# Shaping an antibody Fv against an LPS-assembly lipoprotein

The starting design is an antibody Fv that sits over a loop and neighboring strands of an alphaproteobacterial LPS-assembly lipoprotein. All structures and outcomes here are model predictions, untested by experiment.

Target: MWLFDRRTLLILTAAALTGCGFAPAYGPSGPAAQLLDGVTVDAPKTRDEQLLVQELETRLGRTDQGRFELGYVLSFAEKRMAVTADNITTRFNLVGTVEYALRNPDDGTVLTKGSVSSFTGYSTTSSTVATLASERDARRRLATILADQIVTRLIAASPGLPE

Starting design: VH: EVQLVQSGAEVKKPGESLKISCKGSGYDFTYRSIGWVRQMPGKGLEWMGMISLYNMSTRYSPSFQGQVTISADKSITTAYLQWSSLKASDTAMYYCARLRFRPRGGEGTPWGQGTLVTVSS VL: DIVMTQTPLSSPVTLGQPASISCRSSQSNTDPLNPFTLSWLQQRPGQPPRLLIYKDDPGASGVPDRFSGSGAGTDFTLKISRVEAEDVGVYYCMQFAEGLATFGGGTKVEIK

The predicted pose of the binder on its target:
């Protein structure tokens, strides 16, 4: 009957700790970590783009020196969803689509790309001021949803990004 | 701070091989690209191609495809430009540069000091 | 594929006077995710080129305010509002897209 020594046990314990084949996606060394403070988002040209960029930068961090550059094409379209017999619209859907590309800022190579879409709605009211406030709120909510979808796609693609 | 330092001037004969270098320092090259530019005596600038250090891929200008080899050693942050058989028409100044698709902020677009290559019989 | 045509080839200028350099691209980039990029480079005598202007943005760090870029579509202009002795050199327009650059033929600015 042989006695195990402490060195044999420590070696087996160390081997067990190193035997895990997976790194956490969100840990300091995980593939998604390189997105945090690593993405430069293209400057917005419109108010809707400002909303989208603001939400993207909140999630990704803001940098002018990113390892990655995120470009996008944003399209919002309103559709009339409820109309009275007098042709007065009482509800709108705001439909948004973003085509995006994450690229190497040096050579412009597209590292990952995709398209996301969603919608929000708002109702007209008796007040013009209240209706404009509802529309602006719907645009902000839609930008938030689209930004969340983009970040989720980037995180899912992050294992294939260069380190 | 960011620098590209090229190897020294070369005097060669037609038919000889040559490999010149461009060493980067002062920033992280792991996701950067290095390009090569030729300037023949008294002439303008010509893009030769580039190498992307993040995946070691190369892109050549059509005029230089098959004429030179661009390579790099990532562990010492050095890009190379290589000829298998020099011609007298290869006499030129060769620059390495970090040319950016979209230059931004304070991050520089450094150029090397140039390597004069003279090919004569 | 892309040709950058630069005029004039030589621009002798009296100190303190303006200079204007034109660049025309043979193609207009309409891809919204990969927009057309145009830069201006300066090469002083005996020196490597350096970035001067990207599109119509303010100049790179260390570039005097007297340099400005403008243009749209296929036609672009670099202006020097008041030429100084240190501005002597050759100026190039450059388009860079998809890992390929194309240079204009260059414009030599010199003091007459």
């Amino acid at each position: 009957m042989w006695l195990f020594d402490r060195r044999t046990l420590l070696i087996l314990t160390a081997a067990a700790l190193t035997g895990c084949g997976f790194a956490p996606a969100y840990g300091p060394s995980g593939p998604a970590a390189q997105l945090l403070d690593g993405v430069t988002v293209d400057a917005p040209k419109t108010r809707d783009e400002q909303l989208l960029v603001q939400e993207l930068e909140t999630r990704l961090g803001r940098t002018d020196q990113g390892r990655f550059e995120l470009g996008y094409v944003l399209s919002f379209a309103e559709k009339r969803m409820a109309v009275t017999a007098d042709n007065i619209t009482t509800r709108f859907n705001l439909v948004g689509t973003v085509e995006y590309a994450l690229r190497n800022p040096d050579d412009g190579t597209v590292l990952t790309k995709g398209s996301v879409s969603s919608f929000t709605g708002y109702s007209t009211t008796s007040s013009t001021v209240a209706t404009l406030a509802s529309e602006r709120d719907a645009r902000r909510r839609l930008a938030t949803i689209l930004a969340d979808q983009i970040v989720t796609r980037l995180i899912a693609a992050s294992p294939g990004l260069p380190e | 701070e960011v620098q590209l330092v090229q190897s020294g001037a070369e005097v060669k004969k037609p038919g000889e091989s040559l490999k010149i270098s461009c060493k980067g320092s002062g920033y992280d090259f792991t996701y950067r690209s290095i390009g090569w530019v030729r300037q023949m005596p008294g002439k303008g600038l010509e893009w030769m191609g580039m190498i992307s250090l993040y995946n070691m891929s190369t892109r050549y200008s059509p005029s230089f495809q098959g004429q030179v080899t661009i390579s790099a050693d990532k562990s010492i942050t050095t890009a190379y430009l290589q000829w298998s058989s020099l011609k007298a028409s290869d006499t030129a100044m060769y620059y390495c540069a970090r040319l950016r698709f979209r230059p931004r902020g304070g991050e520089g677009t450094p150029w090397g000091q140039g390597t004069l290559v003279t090919v004569s019989s | 594929d892309i040709v950058m045509t630069q005029t004039p080839l030589s621009s002798p200028v009296t100190l303190g006077q303006p200079a204007s350099i034109s660049c025309r691209s043979s193609q207009s980039n309409t891809d919204p995710l990969n927009p057309f990029t145009l830069s201006w480079l300066q090469q002083r005598p005996g020196q490597p080129p350096r970035l001067l202007i990207y599109k119509d943005d303010p100049g790179a760090s260390g570039v005097p305010d007297r340099f400005s870029g403008s243009g749209a579509g296929t036609d672009f202009t670099l202006k020097i509002s008041r030429v100084e002795a240190e501005d002597v050199g050759v100026y190039y327009c450059m388009q860079f897209a998809e890992g390929l650059a194309t240079f204009g033929g260059g414009t030599k600015v010199e003091i007459k």

Binder residues are marked HC (heavy chain) or LC (light chain), and unmarked residues belong to the target. Numbering is sequential along each chain.

The three heavy-chain CDR loops and CDR-L3 gather around the target loop bearing Asp106 and Asp107. CDR-H3 also reaches Glu69, while CDR-L1 rests on the strands around Val73 and Arg103. Each design modifies the baseline, meaning the best design so far.

## Design 1

HC Gly106 to Phe is paired with LC Phe96 to Lys. The glycine grazes Gln65, and the original phenylalanine brushes Asp106 and Asp107.

This binder is predicted to perform like the baseline, which stays. HC Phe106 finds no lasting partner. LC Lys96 hydrogen-bonds to the Asp106 backbone, but HC Arg102 loses its backbone bond to Pro105, so gain and loss may cancel.

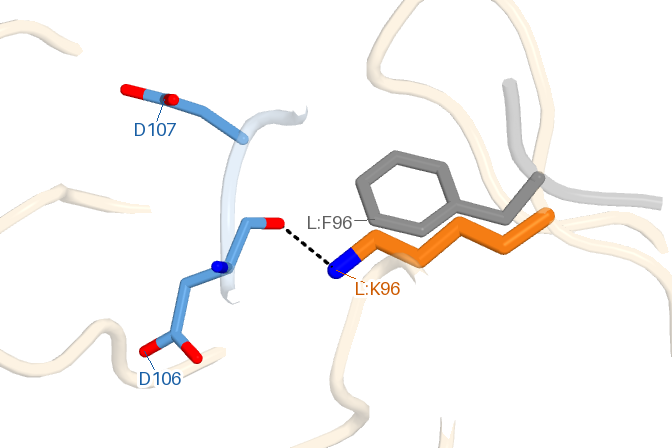
LC Phe96 to Lys beside Asp106 and Asp107, with the old side chain gray, the new one orange and target residues blue. Only one of the repeated predictions is pictured each time, with dashes for its possible hydrogen bonds; a bond that most other predictions lack is treated as absent in the text.

## Design 2

HC Met50 to Trp changes a residue lying against Asp107. LC Leu33 to Lys changes one nestled among Tyr72, Val73, Glu99 and Tyr100.

The computed verdict is detrimental, and the binder cannot be placed reliably. Crowding near Asp107 or burying a charge against the strands could be responsible.

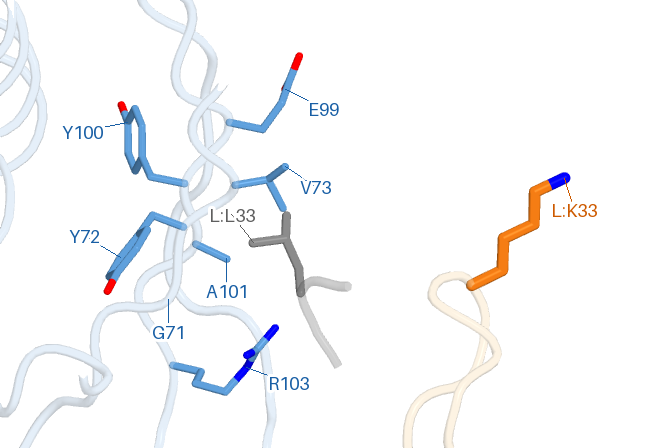
LC Leu33 to Lys, overlaid on the earlier pose near Tyr72, Val73, Glu99 and Tyr100.

## Design 3

HC Ser33 to Tyr and HC Arg98 to Gly alter two partners of Asp106, the latter salt-bridged to it. LC Pro32 to Val alters a contact with Val73, and LC Asn34 to Trp a faint one with Arg103.

According to the prediction, the binder becomes far worse at holding the target. No dependable pose emerges to show which edit is responsible.

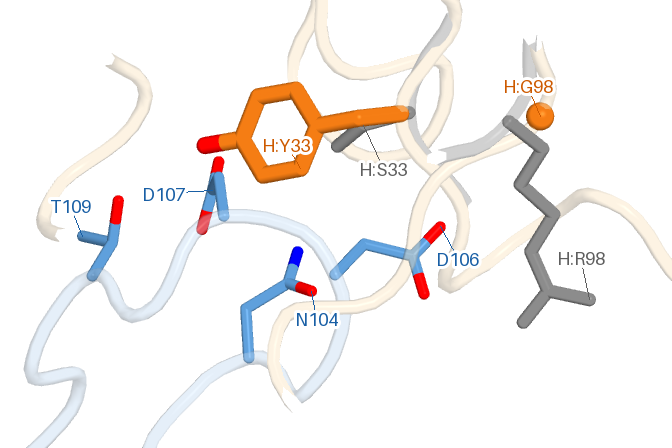
HC Ser33 to Tyr and HC Arg98 to Gly, overlaid on the earlier pose near Asp106 and Asp107.

## Design 4

HC Tyr31 to Arg replaces a ring resting on Arg67, and LC Asn34 to Tyr replaces a side chain that hardly reaches Arg103.

When these edits are introduced, predicted binding improves, and both enter the baseline. LC Tyr34 lies against Val110 and hydrogen-bonds to Lys113, while LC Pro32 and LC Pro35 gain contacts with Arg103. HC Arg31 stays against Arg67 despite their like charges. The better-seated CDR-L1 is a plausible cause, though neither edit is tested alone.

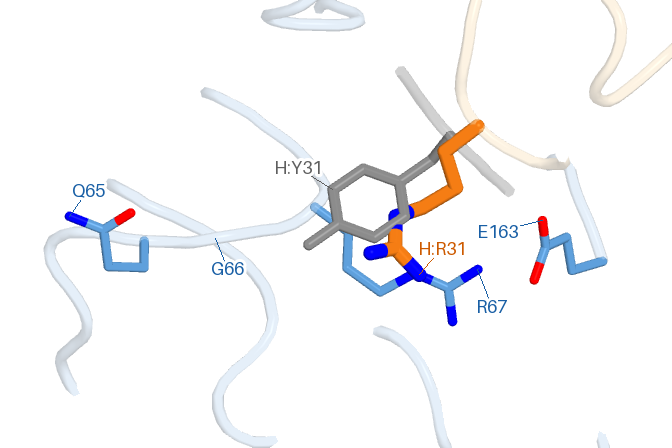
HC Tyr31 to Arg near Arg67 and Glu163.

## Design 5

HC Arg100 to Val replaces a CDR-H3 residue that forms a salt bridge with Asp106 in the current baseline.

The valine-bearing binder outperforms the baseline in the model and succeeds it. Valine scarcely meets Asp106, but HC Arg102 now leans on Pro105. With other arginines nearby, the bridge may be dispensable, and removing a charge may let the loop settle.

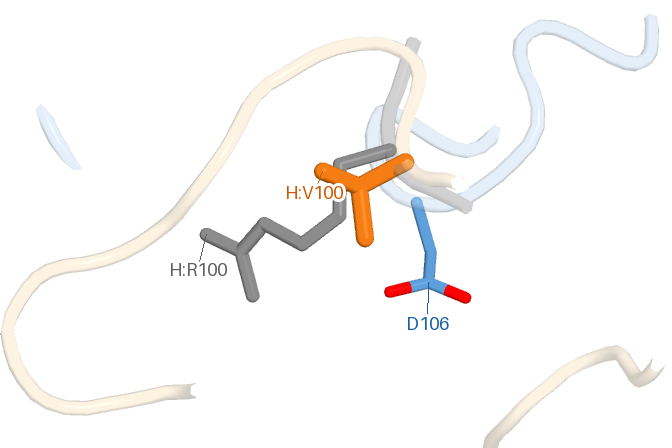
HC Arg100 to Val beside Asp106.

## Design 6

LC Pro35 to Asn changes a CDR-L1 residue resting against Arg103.

The predicted effect is strongly detrimental. Asparagine makes no persistent contact, LC Pro32 leaves Val73, and HC Phe101 and HC Arg102 lose their packing against Pro105. Proline restricts the backbone, so it probably holds a loop shape on which the wider interface depends.

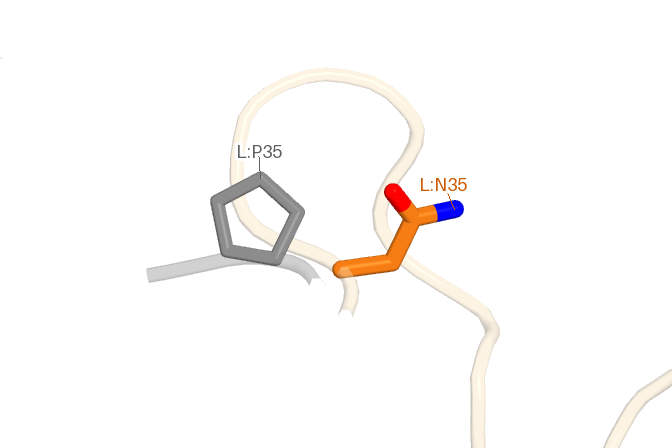
LC Pro35 to Asn, with the old binder overlaid on the new pose.

## Design 7

HC Phe101 to Leu comes with HC Arg102 to Gln. The phenylalanine covers Pro105, Asp107 and Gly108, while the arginine forms a salt bridge with Glu69 and a backbone bond with Pro105.

The model finds this binder far worse at holding the target. Leucine keeps most contacts but misses Pro105, and glutamine only skims Glu69 and Pro105. Losing the charge pair likely matters, although the two edits cannot be separated.

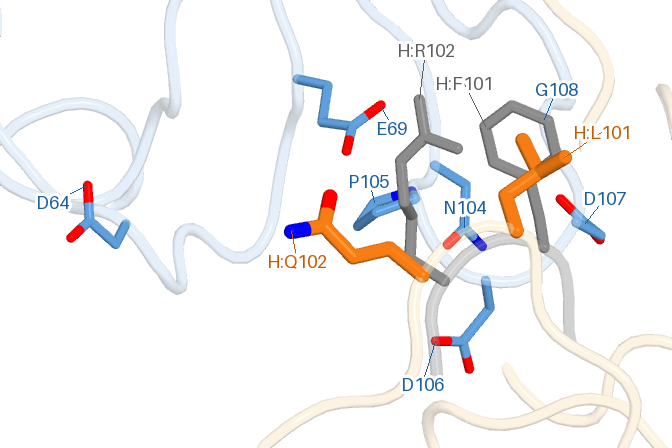
HC Phe101 to Leu and HC Arg102 to Gln near Glu69 and Pro105 through Gly108.

## Design 8

HC Ser52 to Ala and HC Tyr54 to Trp remove hydroxyls that bond to Asp107. HC Arg98 to His changes a salt-bridge partner of Asp106, and HC Phe101 to Arg replaces the ring covering the target loop.

With these edits, modelled binding is greatly weakened. HC Ala52 and HC His98 disengage, HC Trp54 shifts toward Thr109 and Leu111, and HC Arg101 pairs with Glu69. These new contacts apparently cannot repay a looser hold on the two aspartates.

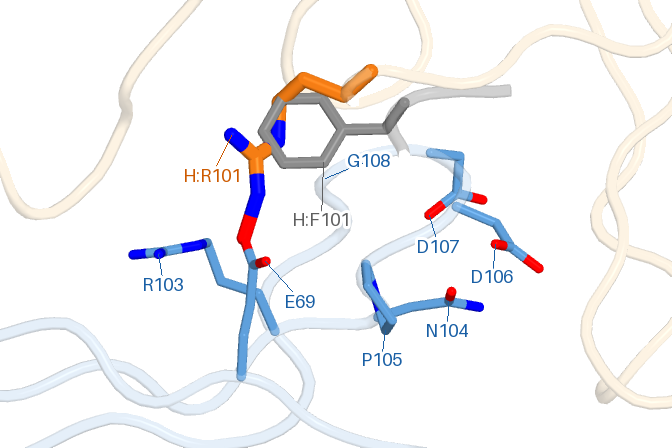
HC Phe101 to Arg near Glu69, Arg103 and Asp106.

## Design 9

HC Arg102 to Asn shortens and neutralizes the partner of Glu69. LC Glu98 to Tyr changes a residue only loosely touching Asp107 through Val110.

The resulting binder is predicted to fall far below the baseline. HC Asn102 still hydrogen-bonds to Glu69, and HC Arg104 takes over the salt bridge. LC Tyr98 meets Thr109 and the Asp107 backbone, while HC Tyr54 loses its bond to Asp107. A bridge from elsewhere may not replace HC Arg102, though the new tyrosine could also contribute.

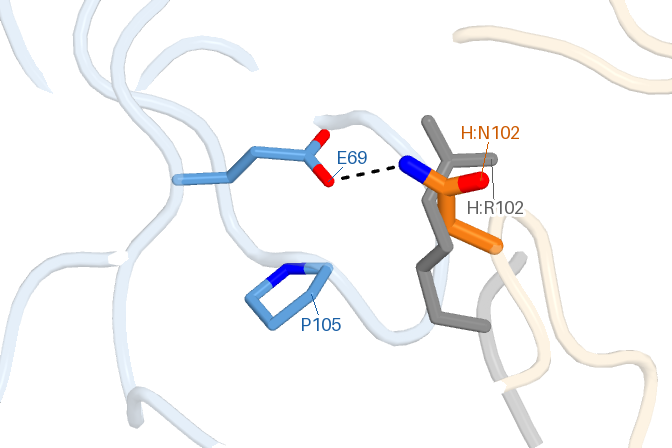
HC Arg102 to Asn beside Glu69 and Pro105.

## Design 10

HC Phe101 to His makes the ring over the target loop more polar. LC Leu33 to Arg puts a charge where leucine meets the strands around Val73 and Glu99.

The computed verdict is unfavorable. Both residues keep their predecessors' contacts, and LC Arg33 adds a salt bridge to Glu99. However, HC Arg102 loses its packing against Glu69 and its backbone bond to Pro105, which may outweigh that gain.

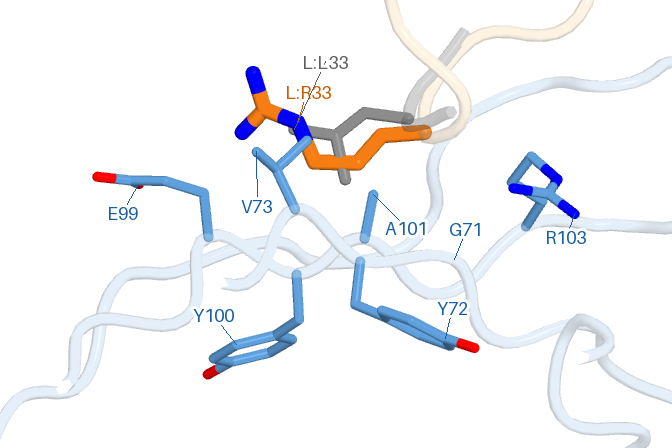
LC Leu33 to Arg near Val73, Glu99 and Arg103.

## Design 11

LC Phe96 to Gln replaces a CDR-L3 ring that now lies against Asp107.

According to the prediction, the binder holds the target no better or worse, so the baseline stays. Glutamine makes no stable contact, while HC Ser33 gains one with Asp107. The ring seems to contribute little.

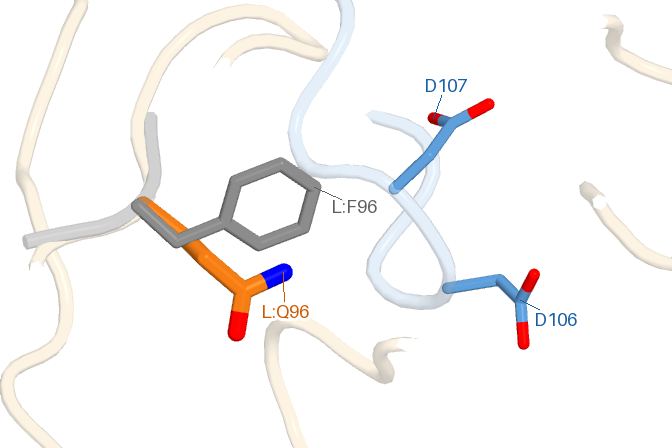
LC Phe96 to Gln near Asp106 and Asp107.

## Design 12

LC Glu98 to Asp keeps the charge but shortens a side chain that skims Asp107 through Val110.

When this edit is introduced, predicted binding improves, giving a new baseline. LC Asp98 makes a backbone-to-backbone hydrogen bond with Gly108 and also bonds to the Val110 backbone. The shorter side chain probably lets CDR-L3 fit more closely.

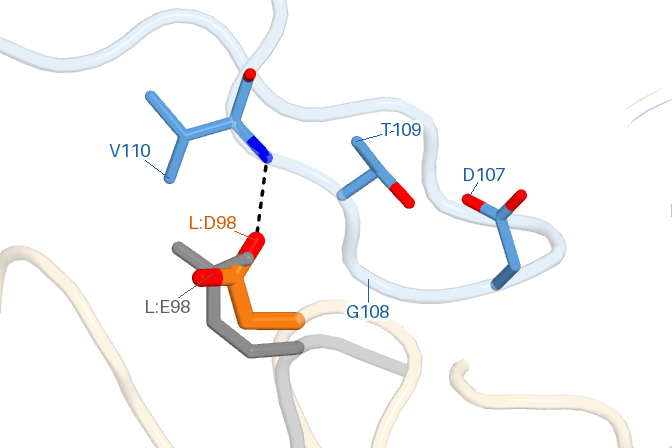
LC Glu98 to Asp alongside Asp107 through Val110.

## Design 13

The edits are HC Tyr54 to Arg, HC Arg98 to Asp, HC Arg102 to Lys and LC Pro35 to Leu. The tyrosine bonds to Asn104 and Asp107, the arginines pair with Asp106 and Glu69 respectively, and the proline touches Arg103.

This binder greatly underperforms the baseline in the model, and its placement is uncertain. Repulsion between HC Asp98 and Asp106 is one possible cause, and losing the proline, as in design 6, is another.

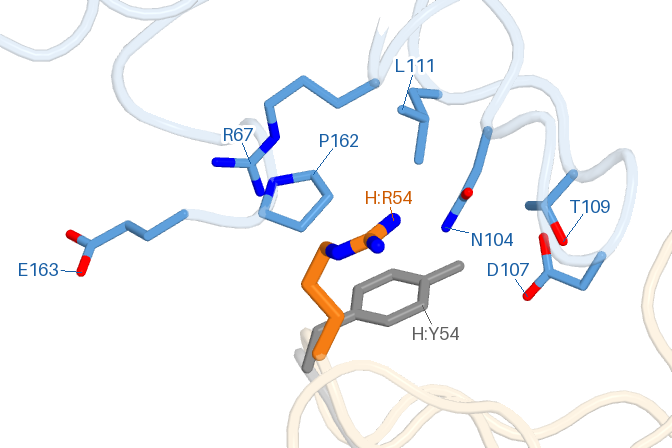
HC Tyr54 to Arg, overlaid on the earlier pose near Asn104, Asp107 and Pro162.

## Design 14

HC Arg32 to Glu reverses a charge paired with Asp106, which the valine in HC Val100 to His only grazes. HC Tyr54 to Ile removes the hydroxyl serving Asn104 and Asp107, and LC Tyr34 to Glu removes the one serving Lys113.

The predicted effect is severely detrimental. HC Ile54 and LC Glu34 keep packing contacts but lose the hydrogen bonds, and HC His100 hardly engages. HC Glu32 sits near Asp106, which trades HC Arg98 for HC Arg104. Repulsion between the acids plausibly contributes.

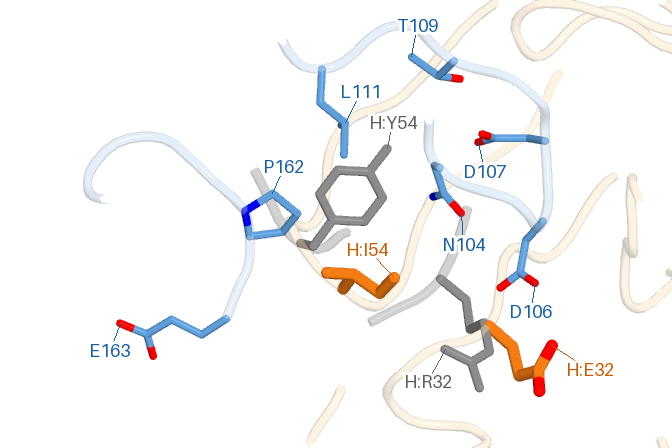
HC Tyr54 to Ile and HC Arg32 to Glu near Asp106, Asp107 and Pro162.

## Design 15

HC Tyr54 to His and HC Val100 to Tyr change residues touching Asn104, Asp107 and Pro162 in the first case and, faintly, Asp106 in the second. LC Phe96 to Asn replaces the ring on Asp107, and LC Ala97 to Arg changes a residue without a regular partner.

The prediction makes this binder better at holding the target, and all four edits are kept. HC His54 retains only Pro162, HC Tyr100 brushes the aspartates, and LC Arg97 remains unengaged. LC Asn96 bonds to the Asp107 backbone, and HC Arg31 gains bonds to Arg67 and Asn104. These may outweigh the losses, including the HC Arg98 salt bridge, but no single edit can be credited.

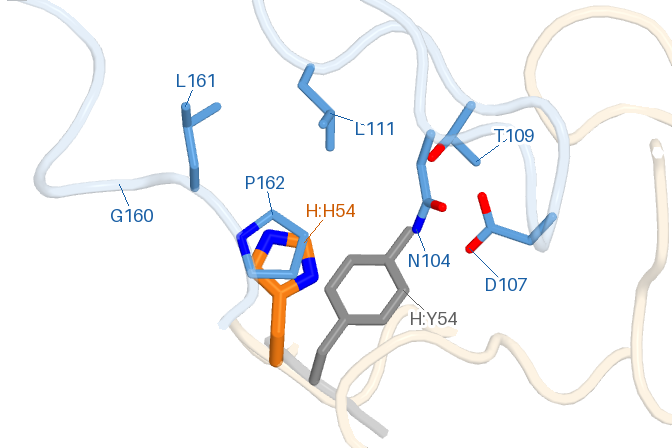
HC Tyr54 to His near Asn104, Asp107 and Pro162.

## What the target favors

Design 15 is the best overall, with a confidently modelled interface and far better predicted binding than the start. It carries HC Tyr31 to Arg, HC Tyr54 to His, HC Arg100 to Tyr, LC Asn34 to Tyr, LC Phe96 to Asn, LC Ala97 to Arg and LC Glu98 to Asp.

Final design: VH: EVQLVQSGAEVKKPGESLKISCKGSGYDFTRRSIGWVRQMPGKGLEWMGMISLHNMSTRYSPSFQGQVTISADKSITTAYLQWSSLKASDTAMYYCARLYFRPRGGEGTPWGQGTLVTVSS VL: DIVMTQTPLSSPVTLGQPASISCRSSQSNTDPLYPFTLSWLQQRPGQPPRLLIYKDDPGASGVPDRFSGSGAGTDFTLKISRVEAEDVGVYYCMQNRDGLATFGGGTKVEIK

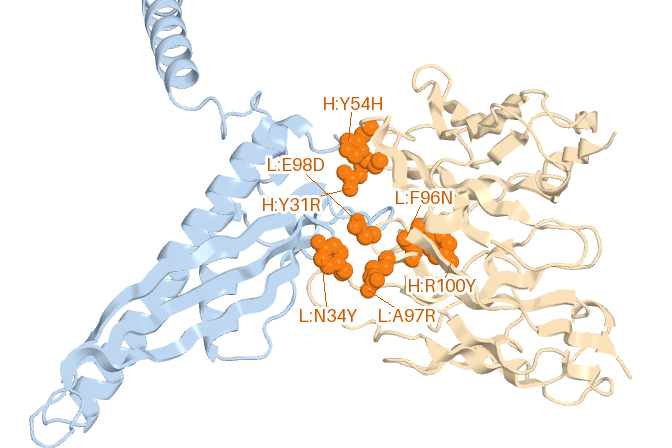
The final complex, with the target pale blue, the binder pale orange and side chains differing from the start as orange spheres.

The predictions favor a close fit along Pro105 through Val110, rich in backbone hydrogen bonds. HC Phe101 supplies a nonpolar ring, HC Arg102 a long positive side chain for Glu69, and LC Asp98 a short acidic one. On the strands, they favor hydrophobic LC Leu33, aromatic LC Tyr34 and rigid LC Pro35. Of these, only LC Asp98 and LC Pro35 are supported by isolated edits.

HC position 100 fares better without arginine, and LC position 96 tolerates polar replacements. The models argue against acids facing Asp106, positive charge at LC position 33, and stripping several partners from the target's aspartates at once. An extra salt bridge appears to be worth less than keeping the loops well seated.